Side-chain swaps in an antibody Fv against a YdhG-like domain-containing protein

The target was a YdhG-like domain-containing protein: MNPSERIDQQIAALNDWRGHMMTRLRKLILEADPDITEEWKWETAVWSHQGLVCAVGAFKQTIKMNFFQGAFLEDPQKLFNAGLDAKKTRAIDFREGHTVDESALKDLIRAAVAHNSGGKRG

The starting Fv, numbered sequentially along each chain, was: VH: QVQLVQSGAEVKKPGSSVKVSCKASGYTFKKYYIHWVRQAPGQGLEWMGIIYISLDIIYYNQRFKGRVTITADESTSTAYMELSSLRSEDTAVYYCARRGDSISVIAYWGQGTLVTVSS VL: DIVMTQTPLSLSVTPGQPASISCRSSQSLDSRFLGTELHWYLQKPGQSPQLLIYKVSNRASGVPDRFSGSGSGTDFTLKISRVEAEDVGVYYCMQSLLAPLTFGQGTKLEIK

All structures and binding effects here are model predictions, and experiments might show something different.

Variant 1. The swap was light-chain Ala99Tyr, in CDR-L3. The alanine sat against target Gln9 and Ala12, and its backbone hydrogen-bonded to Gln9. Introduced into this binder, Ala99Tyr was a major setback for predicted binding. The variant could not be placed reliably on the target, so its contacts were unknown. Where the loop's backbone came this close to a target helix, there was probably no room for an aromatic ring. Alanine was retained.

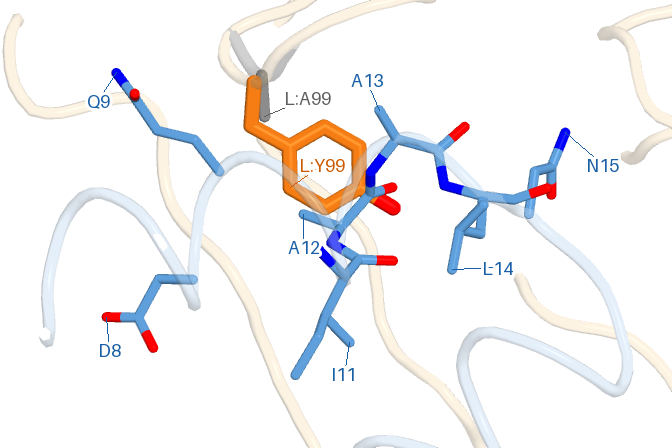
Light-chain Ala99Tyr is laid onto the parent's pose near target Gln9, Ala12 and Ala13, with the old side chain gray, the new one orange and target residues blue. These views use one predicted model apiece and draw its polar contacts as dashes; the text counts only contacts that most of the models share.

Variant 2. Heavy-chain Tyr59Trp enlarged a CDR-H2 residue that lay against target Asp8, Ile11 and Ala12 and hydrogen-bonded to Thr23. Carrying Tyr59Trp, the binder was predicted to bind worse than the parent sequence. Tryptophan still met Asp8, Ile11 and Ala12, but the bond to Thr23 was gone, and heavy-chain Ile50 lost touch with target Ala12. New contacts elsewhere, including light-chain Leu98 against target Arg6, apparently did not make up for the missing hydroxyl. The swap was dropped.

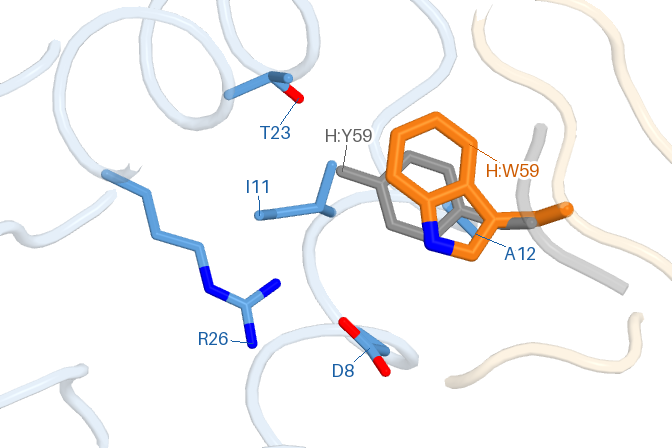
Heavy-chain Tyr59Trp is shown with target Asp8, Ile11, Ala12 and Thr23.

Variant 3. Heavy-chain Arg99Asp, in CDR-H3, was paired with light-chain Leu34Phe, in CDR-L1. The arginine rested on target Asn15 and Asp16, and the leucine on target Leu14, Ala58 and Phe59. The pair appeared highly detrimental to computed binding, and no dependable structure of the complex emerged. Aspartate may have been repelled by target Asp16, or phenylalanine may have crowded the leucine's site, but the effects could not be separated. Neither swap was kept.

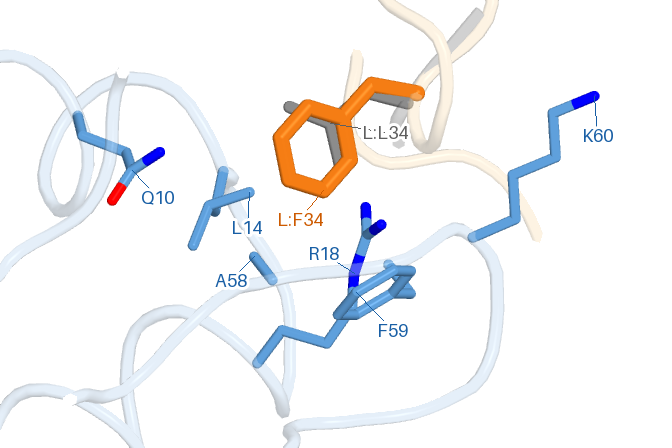
Light-chain Leu34Phe is laid onto the parent's pose beside target Leu14, Ala58 and Phe59.

Variant 4. Heavy-chain Tyr59Ile/Arg99Phe replaced both the tyrosine spanning target Asp8, Ile11, Ala12 and Thr23 and the arginine beside target Asn15 and Asp16. The takeaway for this pair was that predicted binding deteriorated sharply. The binder's position was too uncertain to assign contacts. Losing a hydroxyl near Thr23 and a positive charge near Asp16 could each have mattered, though neither was isolated here. The parent sequence stood.

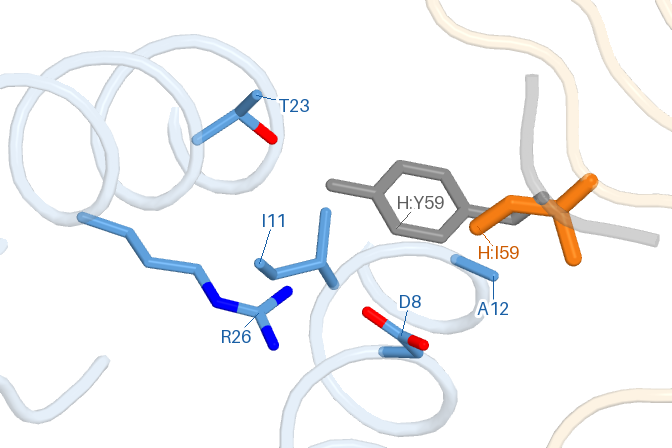
Heavy-chain Tyr59Ile is shown with target Asp8, Ile11, Ala12 and Thr23.

Variant 5. The binder was changed by heavy-chain His35Tyr, at a CDR-H1 position that touched and hydrogen-bonded to target Asn15. What followed for modelled binding was impairment. Tyrosine preserved those interactions, and new hydrogen bonds joined heavy-chain Tyr52 to the backbone of target Leu14 and the heavy-chain Ser104 backbone to target Asn15. The contacts did not explain the decline, a reminder that added hydrogen bonds need not mean a better design. Histidine stayed.

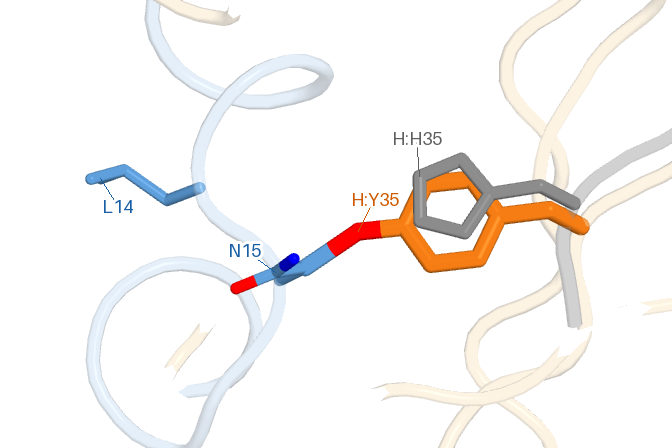
Heavy-chain His35Tyr is shown beside target Leu14 and Asn15.

Variant 6. Heavy-chain Tyr33Gln, in CDR-H1, replaced a ring that leaned on target Asn15, Asp16 and His20. As long as Tyr33Gln was included, the binder was expected to outbind the parent sequence. Glutamine only grazed Asn15 and Asp16, while the heavy-chain Ser104 backbone gained a hydrogen bond to target Asn15. A slimmer, flexible polar side chain may have let this polar target loop settle against CDR-H3. However, the same bond had appeared in variant 5, so it was unlikely to be the whole reason. Tyr33Gln joined the parent sequence.

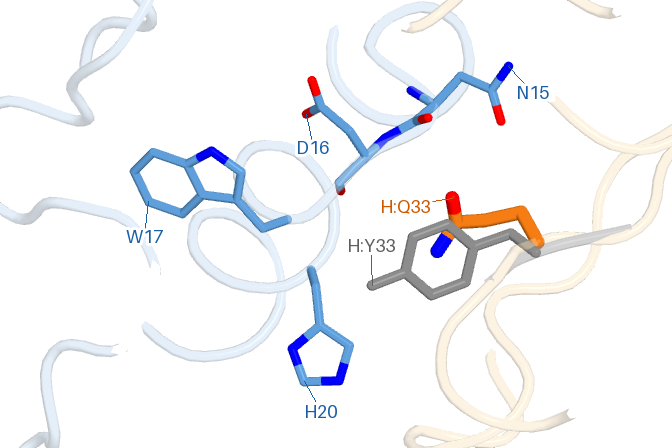
Heavy-chain Tyr33Gln is shown with target Asn15, Asp16, Trp17 and His20.

Variant 7. Light-chain Phe33Ile altered a CDR-L1 residue that lay against target Phe59 and shared a backbone-to-backbone hydrogen bond with target Lys60. Introduced into this binder, Phe33Ile was a setback for predicted binding. Isoleucine touched target Ala58 and Phe59 but lacked the bond to Lys60. Despite some gains elsewhere, target Asn15 lost its contact with heavy-chain Ile50 and its hydrogen bonds to heavy-chain Tyr52 and Ser104. Trading a flat ring for a branched side chain may have shifted the fit across the interface. Phenylalanine was retained.

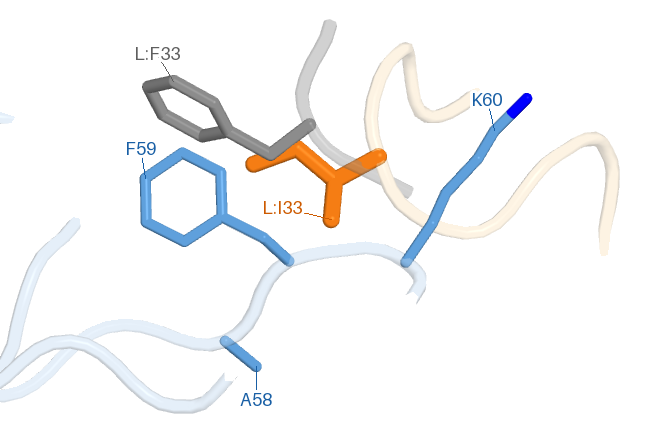
Light-chain Phe33Ile is shown with target Ala58, Phe59 and Lys60.

Variant 8. Heavy-chain Ile57Thr changed a CDR-H2 residue that rested on target Thr23. Carrying Ile57Thr, the binder was predicted to bind better than the parent sequence. Threonine kept that contact and added a hydrogen bond to target Lys27, one helical turn along. Branched like isoleucine but bearing a hydroxyl, it probably preserved the fit while offering the lysine a polar partner. The swap was carried forward alongside heavy-chain Tyr33Gln.

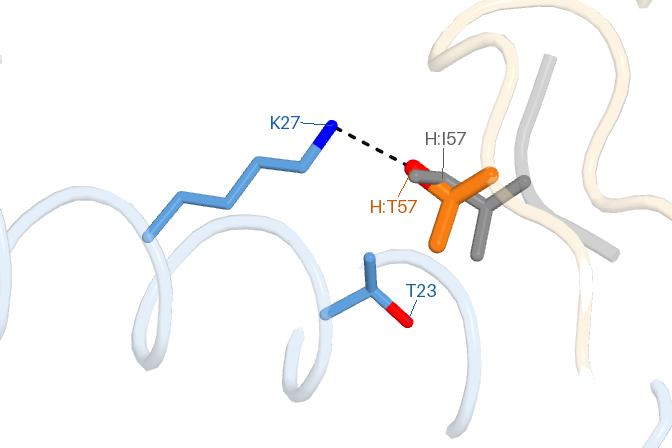
Heavy-chain Ile57Thr is shown with target Thr23 and Lys27.

Variant 9. Light-chain Leu97Lys put a positive charge in CDR-L3, where leucine only brushed target Ala13. Leu97Lys appeared inconsequential for computed binding. Lysine made the same glancing contact, which suggested that the position was too peripheral for its charge to find a partner. The swap was not adopted.

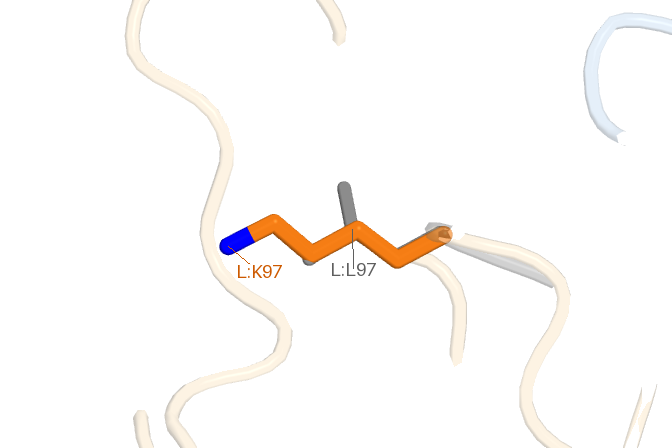
Light-chain Leu97Lys is shown with no target residue close enough to be drawn.

Variant 10. Light-chain Leu97Tyr replaced the same leucine, just within reach of target Ala13, with an aromatic residue. The takeaway for Leu97Tyr was that predicted binding held steady. Tyrosine skimmed target Ala13 and Glu43 without settling against either. With aliphatic, charged and aromatic side chains faring alike, the position seemed to contribute little. Leucine remained.

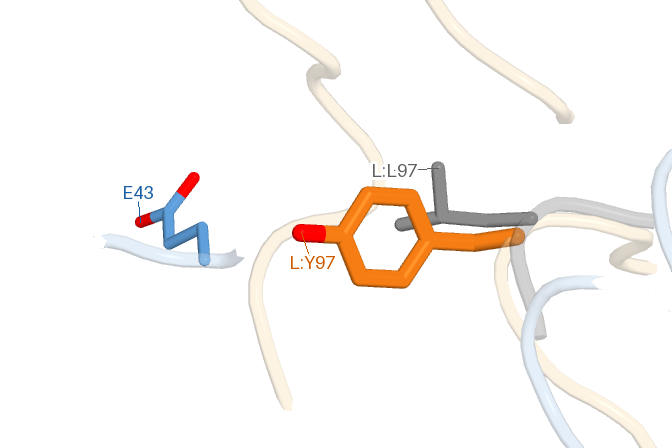
Light-chain Leu97Tyr is shown with target Glu43.

Variant 11. The binder was changed by heavy-chain Leu55Val, in CDR-H2, and light-chain Glu37Gln, in CDR-L1. The leucine touched target His20, Thr23 and Arg24 and hydrogen-bonded to Lys27 through its backbone, while the glutamate had no lasting contact with the target. What followed for modelled binding was enhancement. Valine kept all of the leucine's interactions except that with Arg24, and glutamine likewise stayed off the target. Light-chain Leu34 lost its contacts with target Ala58 and Phe59. These losses did not explain the gain. A shorter side chain may have suited the helix, or removing a negative charge may have helped indirectly, but neither swap could be credited alone. Both entered the parent sequence.

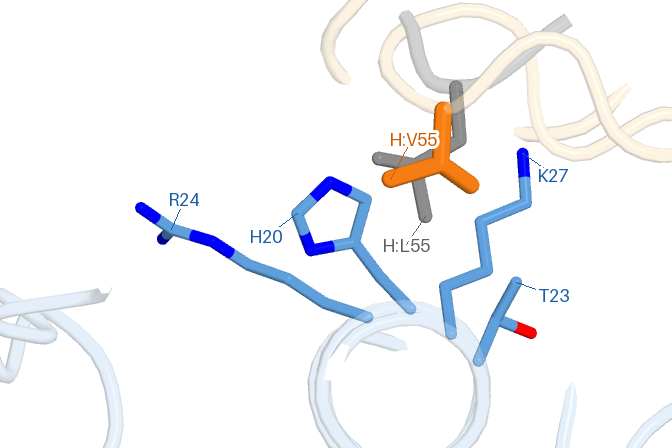
Heavy-chain Leu55Val is shown with target His20, Thr23, Arg24 and Lys27.

Variant 12. Light-chain Arg32Thr shortened a CDR-L1 residue that made only faint contact with target Lys60. With Arg32Thr included, the binder was expected to track the parent sequence closely. Threonine had no persistent partner on the target. Removing a positive charge near a lysine can relieve repulsion, but there was probably little to relieve here. Arginine was kept.

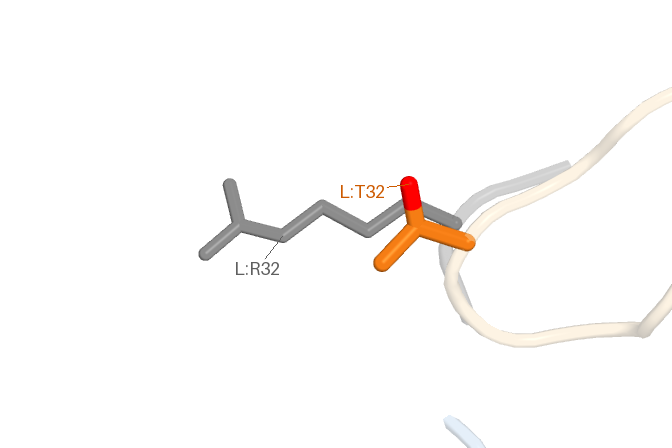
Light-chain Arg32Thr is shown with no target residue near enough to appear.

Variant 13. Heavy-chain Ser104Tyr enlarged a CDR-H3 residue that touched and hydrogen-bonded to target Asp16 while its backbone bonded to target Asn15. Introduced into this binder, Ser104Tyr was a severe setback for predicted binding. Tyrosine kept the backbone bond and still touched Asp16, but no longer hydrogen-bonded to it. Both residues carry a hydroxyl, yet tyrosine holds it much farther from the backbone, where it probably overshot the aspartate. The swap was discarded.

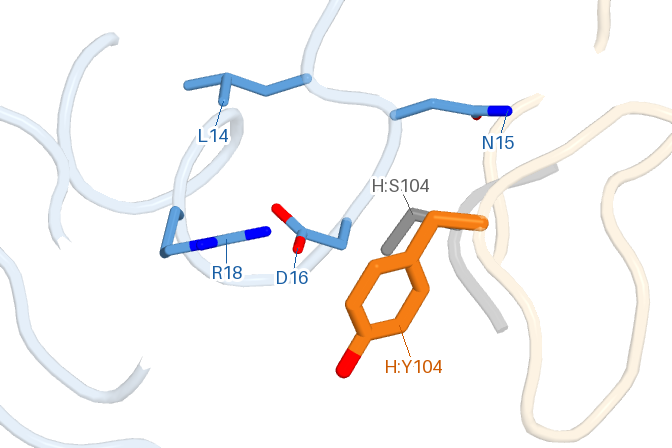
Heavy-chain Ser104Tyr is shown with target Leu14, Asn15, Asp16 and Arg18.

Variant 14. Heavy-chain Asp56Gly removed a CDR-H2 side chain that lightly brushed target Lys27. Carrying Asp56Gly, the binder was predicted to bind worse than the parent sequence. Glycine made no consistent contact with the target. The aspartate may have attracted the lysine at a distance, or glycine may have loosened the loop holding heavy-chain Val55 and Thr57. Aspartate stayed.

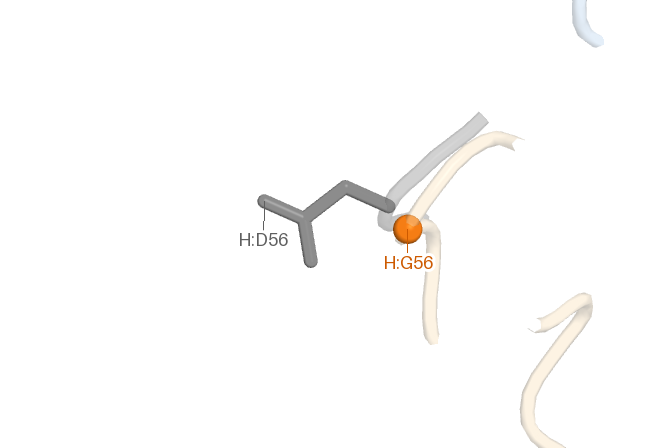
Heavy-chain Asp56Gly is shown with no target residue close enough to be drawn.

The best design was variant 11, which combined heavy-chain Tyr33Gln/Leu55Val/Ile57Thr with light-chain Glu37Gln. It was predicted to bind far better than the starting Fv, and its interface was modelled with confidence.

Its sequence was: VH: QVQLVQSGAEVKKPGSSVKVSCKASGYTFKKYQIHWVRQAPGQGLEWMGIIYISVDTIYYNQRFKGRVTITADESTSTAYMELSSLRSEDTAVYYCARRGDSISVIAYWGQGTLVTVSS VL: DIVMTQTPLSLSVTPGQPASISCRSSQSLDSRFLGTQLHWYLQKPGQSPQLLIYKVSNRASGVPDRFSGSGSGTDFTLKISRVEAEDVGVYYCMQSLLAPLTFGQGTKLEIK

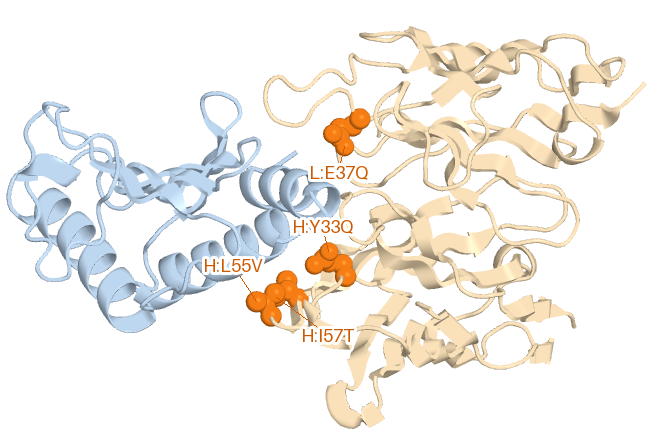
The whole final complex is shown with the target pale blue, the binder pale orange and the side chains that differ from the start as orange spheres.

The predictions favored a binder that met the target's Asn15–Asp16 loop with well-placed polar groups: heavy-chain His35, Arg99 and a small Ser104, with glutamine preferred over tyrosine at heavy-chain position 33. Along the target helices, heavy-chain Tyr52 and Tyr59 supplied rings that could also hydrogen-bond, while compact heavy-chain Ser54, Val55 and Thr57 followed target His20, Thr23 and Lys27. On the light chain, the predictions favored a small Ala99 against target Gln9 and an aromatic Phe33 against target Phe59, and were indifferent to the swaps tried at positions 32 and 97.

They disfavored tyrosine at light-chain position 99 and heavy-chain positions 35 and 104, replacement of heavy-chain Tyr59 by a residue without a hydroxyl, and glycine at heavy-chain position 56. Keeping heavy-chain Arg99 near target Asp16 also looked prudent, although it was only ever replaced alongside another swap.